The target was the host attachment protein from Gammaproteobacteria: MRTHAGVWIDHRSAIVVILADGKSSTATIASQTEKPSRTSGGSHQREPWAHQSVVAEDHRDREYRHALTRFYEAVGKAIARADDLYLVGSGEARKELLHYLEEHDRFTGRVRESKPAQEMTEAEMVAETRRFYHLPMQEAS

The starting binder was a nanobody, numbered here sequentially along its chain: EVQLVESGGGLVQTGDSLRLSCAASGSDISNRPMAWFRQAPGKQRELVARVGFLGKTTYADFAKVRFTISRDTAKQTVYLQMSSLRPEDTAVYYCAVIIPGDIYWGQGTQVTVSS

A model of the two together, with the target as the first chain:
Amino acid sequence: MRTHAGVWIDHRSAIVVILADGKSSTATIASQTEKPSRTSGGSHQREPWAHQSVVAEDHRDREYRHALTRFYEAVGKAIARADDLYLVGSGEARKELLHYLEEHDRFTGRVRESKPAQEMTEAEMVAETRRFYHLPMQEAS
Amino acid sequence: EVQLVESGGGLVQTGDSLRLSCAASGSDISNRPMAWFRQAPGKQRELVARVGFLGKTTYADFAKVRFTISRDTAKQTVYLQMSSLRPEDTAVYYCAVIIPGDIYWGQGTQVTVSS
Repeated sequence: MRTHAGVWIDHRSAIVVILADGKSSTATIASQTEKPSRTSGGSHQREPWAHQSVVAEDHRDREYRHALTRFYEAVGKAIARADDLYLVGSGEARKELLHYLEEHDRFTGRVRESKPAQEMTEAEMVAETRRFYHLPMQEAS
Repeated sequence: EVQLVESGGGLVQTGDSLRLSCAASGSDISNRPMAWFRQAPGKQRELVARVGFLGKTTYADFAKVRFTISRDTAKQTVYLQMSSLRPEDTAVYYCAVIIPGDIYWGQGTQVTVSS
């Protein structure tokens, strides 16, 4: 067992912790998305070009989904060589990541755990990852 | 280290069913990609069936209808249920754990289907 991964994730970002050979590294990956907002009150429906406004909203929804896919791909690349995964964060992002990883064969290690967690700092996620894998806190060189 | 021990092979007749088992030890297989491969004499080892870490199953075309892969996490065992066996199914069947950059193989179990 050489490489352990811990990931905290939501739809906005992921904190990836890699523990290998007594050393740790971290990276934060941003999704670079904002969930599409929908205007209430029918402003798109009251204008002669409401058809074009509906098309623009559909385009933004597709762009959001594509950005999330690229985000999950980036997380998958960061953990691709890990033997284990400890996954925490928002329920929807965790499930979507795991489905993406399986569908695209991006992860062949063992998913040790997937559970909800609130937002963490990188330092907190490093400590949590070491706790989960029962590894003492040792300094990265 | 995971260790894999296949069992359940043997000599059967065309049309018979057979269930192969793969007992895993040394590591928990509950959330690992696992597979069955086979190798006939003089041929390359080929995928039969795979189960992903979430439980998604994938089959080679020859296996889609007649074979079923499953996993029992309580017993740490992966199964291959084979039905309507044919002489061309004769091979050594291998259980495998798929890991980053490699595959761990069991020793294999012989399946022989007579006409």

All structures and binding changes described here were predicted by computation, not observed in an experiment.

The first step was N31D in CDR1, and the binder carrying it was predicted to associate with the target more favorably than the starting design. N31 had made a hydrogen bond to the backbone of target V111. The aspartate instead lay against target R110 and formed a salt bridge with it. Trading a neutral hydrogen bond for a charge pair probably suited this spot, especially as the binder's own R32 put another positive charge close to R110. The N31D design became the baseline.

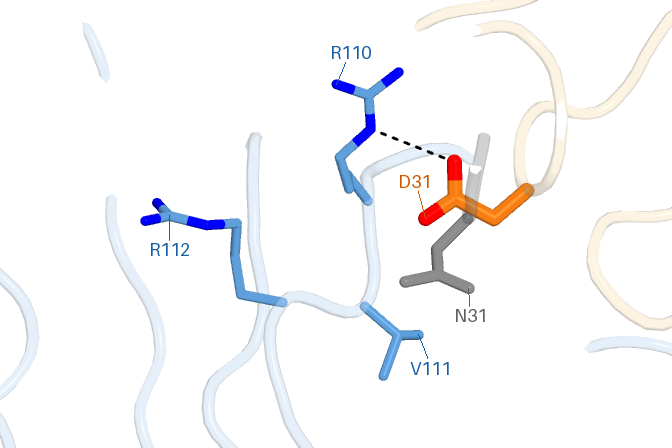
N31D beside target R110, V111 and R112, with the old side chain in gray, the new one in orange and the target's residues in blue. Here and below, any dashes link polar atoms that lie close in one sampled model; the description keeps to bonds found in a majority of the models.

Relative to that baseline, D28S, also in CDR1, was predicted to bind worse. D28 had hydrogen-bonded to target R110 through its backbone, and the serine variant could not be placed reliably on the target. Serine has the same backbone atoms, so the aspartate side chain may have mattered indirectly, by shaping the loop or adding negative charge near R110. D28 stayed.

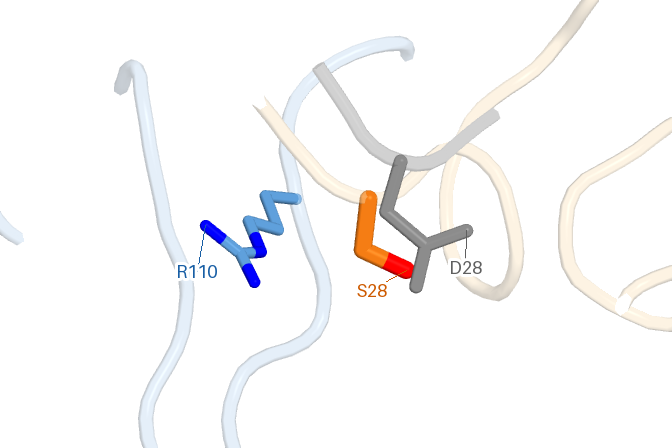
D28S with target R110.

With D28G, the modelled binder underperformed the baseline. Its position on the target was uncertain, leaving the fate of the backbone bond to R110 unknown. Glycine adds flexibility, but what it shares with serine is the absence of the carboxylate, which was the simpler explanation for both results.

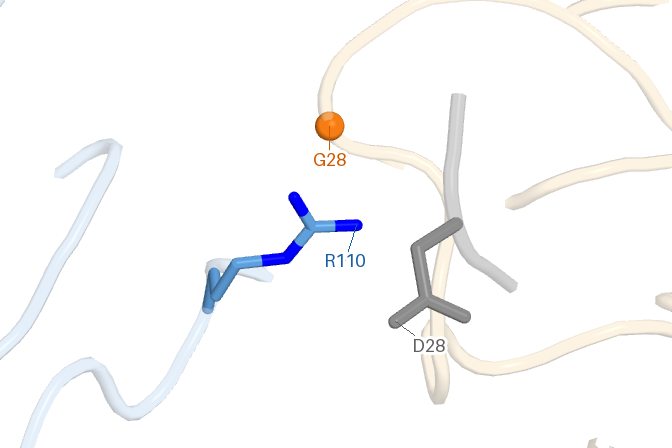
D28G near target R110, with the variant laid onto the baseline's pose.

Introducing R32Q in CDR1 brought a large decline in predicted binding. Binder R32 had rested against target R110, a pairing of like charges that might look worth removing, yet the neutral glutamine gave no trustworthy complex. Arginines can stack their flat guanidinium groups despite their charge, and such packing may have outweighed the repulsion here.

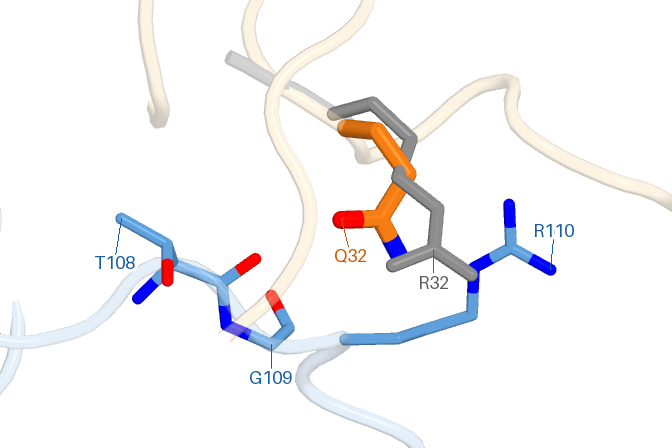
R32Q near target T108, G109 and R110, with the variant superimposed on the baseline's pose.

For the binder carrying L54Y in CDR2, the computed association was strongly disfavored relative to the baseline. L54 had sat against L98, H99 and E102 on a target helix, with its backbone hydrogen-bonded to E102. No dependable arrangement emerged for tyrosine, whose longer, rigid ring may have fitted poorly where the branched leucine had lain.

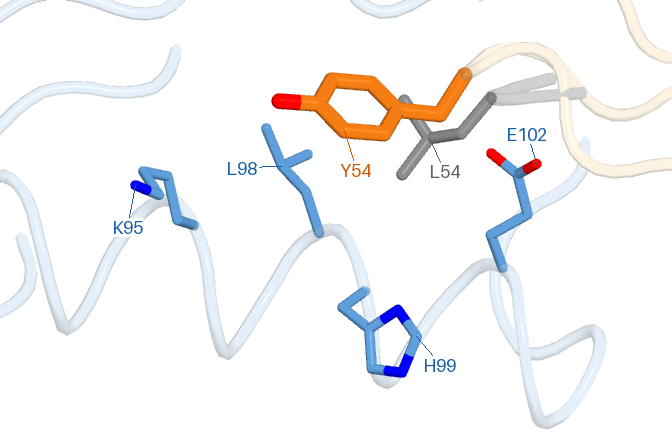
L54Y with target K95, L98, H99 and E102.

Next came D31Y, which was expected to bind far worse than the baseline. D31 had supplied both packing and a salt bridge to target R110, and the tyrosine variant had no well-defined binding mode. An aromatic ring can stack on arginine but cannot replace a charge pair. Together with the gain from N31D, this pointed to a preference for a small acidic side chain.

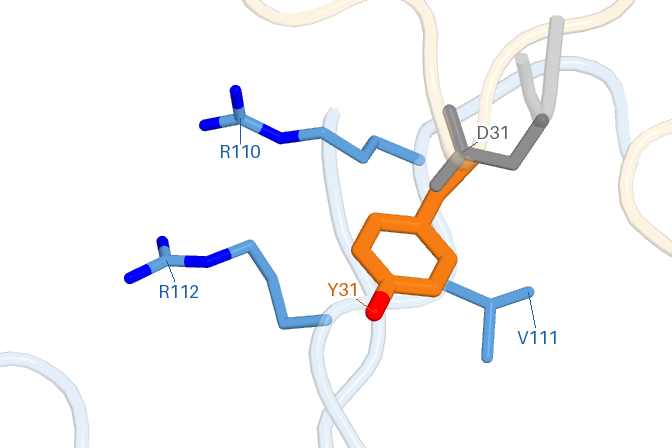
D31Y with target R110, V111 and R112.

The R32S binder fell far short of the baseline in the predictions. Like glutamine, serine removed the positive charge next to target R110, and again the complex could not be modelled with confidence. Serine is also much too short to reproduce the arginine's packing, which reinforced the idea that this contact was worth its electrostatic cost.

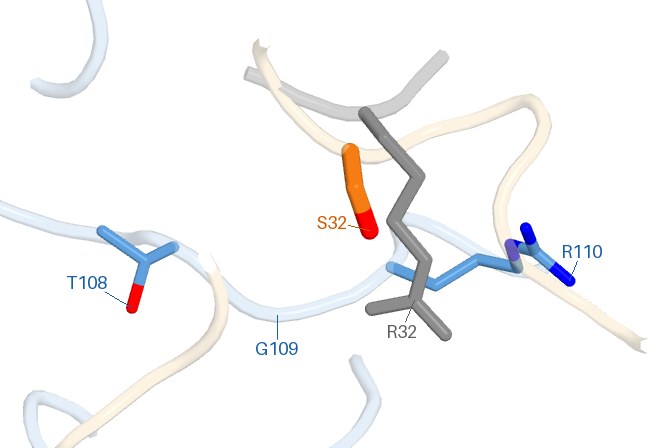
R32S near target T108, G109 and R110, with the variant overlaid on the baseline's pose.

Putting P100W into CDR3 produced a steep drop in predicted binding. P100 had nestled against R81, T108 and G109 in the target's loops, whereas the tryptophan variant found no convincing placement. The substitution exchanged a compact ring that restrains the backbone for the bulkiest side chain available, so either the size or the lost restraint could have been responsible.

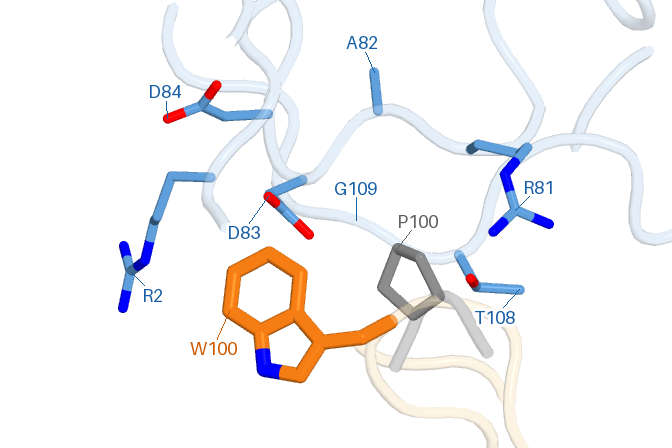
P100W with target R2, R81, A82, D83, D84, T108 and G109.

With R50G in CDR2, the predicted association was less favorable than the baseline's. R50 had formed a salt bridge with D105 in a target loop. The variant's contacts were uncertain, but glycine has no side chain with which to make that bridge, and its loss was the likely cost.

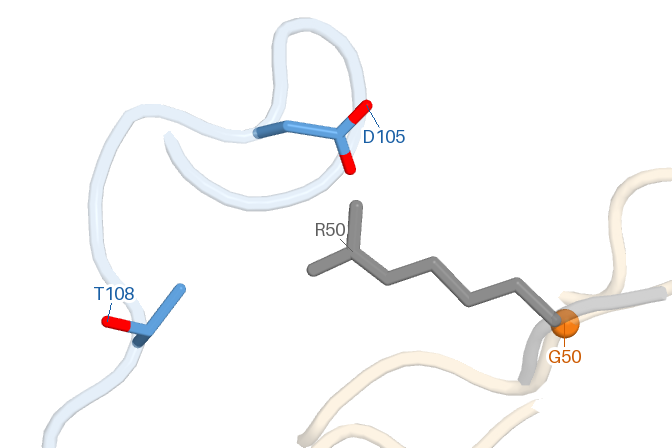
R50G with target D105 and T108.

Against the same baseline, G52V in CDR2 was predicted to bind much worse. G52 had only grazed target E102, and the valine variant gave no reliable structure, so the contacts explained little. Glycine may have been needed for the loop's shape, or to leave room for binder residues 53 to 56, whose backbone hydrogen-bonded to E102.

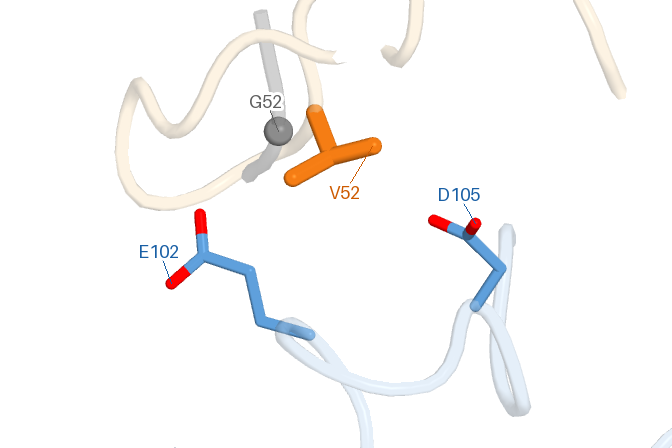
G52V with target E102 and D105.

The binder with F53W, in the same loop, underperformed the baseline by a wide computed margin. F53 had packed against target L98, L101, E102 and V111, a largely hydrophobic patch between helix and loop, while its backbone bonded to E102. The tryptophan variant could not be positioned with any certainty. The site seemed to accommodate a phenyl ring but not the larger indole with its polar NH.

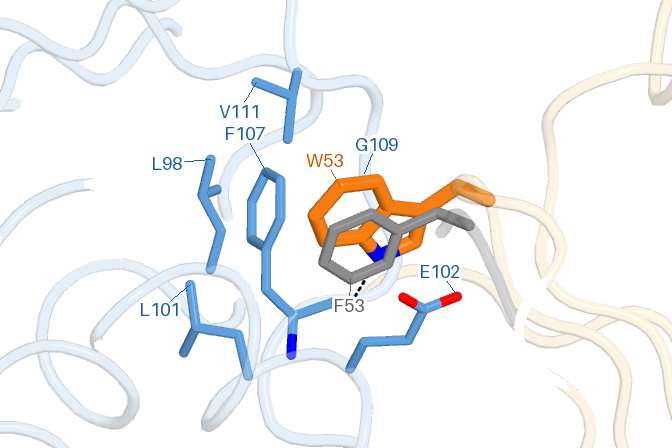
F53W with target L98, L101, E102, F107, G109 and V111.

Introducing R32K led to a large loss of predicted binding. Lysine preserved the positive charge and much of the length of the arginine that had lain on target R110, but it too left the binding mode unresolved. Since glutamine, serine and lysine all fared badly, the useful feature was probably the guanidinium group itself, more than charge alone.

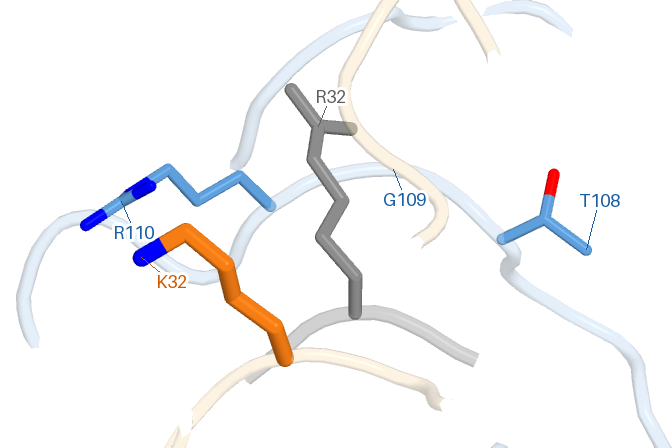
R32K near target T108, G109 and R110, with the variant placed on the baseline's pose.

For L54S, the modelled association was heavily disfavored relative to the baseline. No credible complex was obtained, and a small polar serine would be unlikely to cover target L98, H99 and E102 as leucine had. With both a larger and a smaller replacement doing poorly, the position appeared to depend on leucine's particular size and hydrophobic shape.

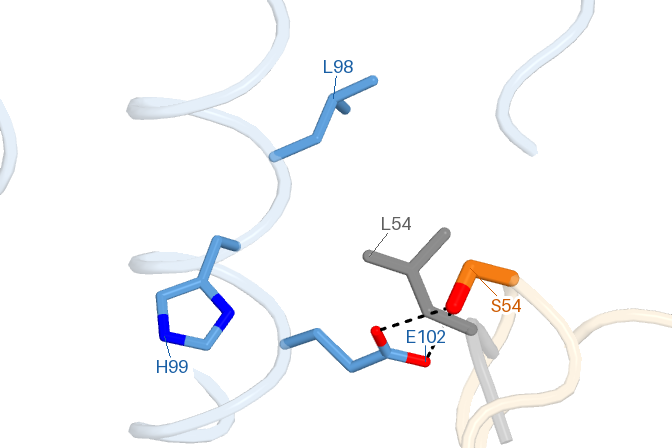
L54S with target L98, H99 and E102.

Relative to the baseline, P33T in CDR1 was predicted to bind far better. P33 had packed against target T108, while the threonine only brushed F107 and T108, so its direct contacts did not account for the gain. Replacing proline frees the backbone and restores an amide hydrogen, which may have let neighboring residues settle more comfortably. The design carrying N31D and P33T became the baseline.

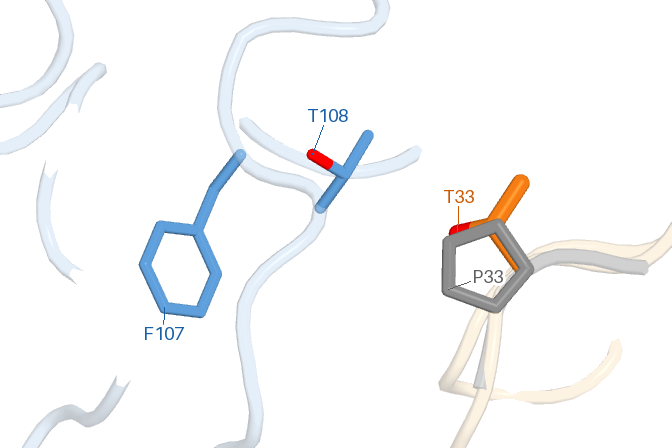
P33T with target F107 and T108.

The binder with P100L added underperformed this new baseline in the predictions. In place of proline's packing on target R81, T108 and G109, leucine leaned on target D83 and hydrogen-bonded through its backbone to T108. Elsewhere, binder G101 gained a backbone bond to T108, and binder R50 a bond to the backbone of target E102. However, binder F53 lost its packing on target L98 and F107, and binder K56 its packing on E102. The extra hydrogen bonds apparently did not repay the lost packing, and P100 was kept.

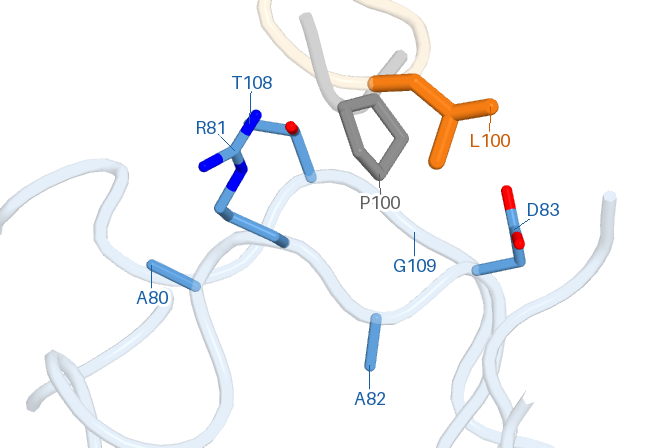
P100L with target A80, R81, A82, D83, T108 and G109.

The best design overall carried N31D and P33T. It was predicted to bind far better than the start, although its modelled interface was only moderately certain.

Its sequence was: EVQLVESGGGLVQTGDSLRLSCAASGSDISDRTMAWFRQAPGKQRELVARVGFLGKTTYADFAKVRFTISRDTAKQTVYLQMSSLRPEDTAVYYCAVIIPGDIYWGQGTQVTVSS

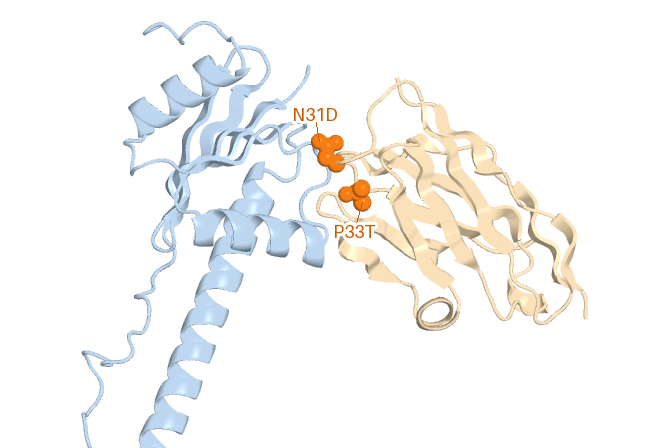
The whole final complex, with the target in pale blue, the binder in pale orange and the side chains that differ from the start as orange spheres.

Taken together, the predictions favored a binder that spanned the target helix around E102 and the loop running from D105 to V111. At target R110, they favored aspartates at binder positions 28 and 31, with arginine retained at 32 despite its like charge. Threonine was preferred to proline at 33, for reasons the contacts left open. In CDR2, they favored R50 to pair with target D105, glycine at 52, and closely fitting hydrophobic side chains, F53 and L54, on the patch around target L98, with the backbone of binder residues 53 to 56 bonding to target E102. In CDR3, compact P100 suited target R81, T108 and G109, supported by untested contacts from binder I98 and I99 to T108. The changes to avoid were added bulk at binder positions 31, 52, 53, 54 and 100, trimming the side chains at 28, 32, 50 or 54, and gaining hydrogen bonds at the expense of the packing around F53.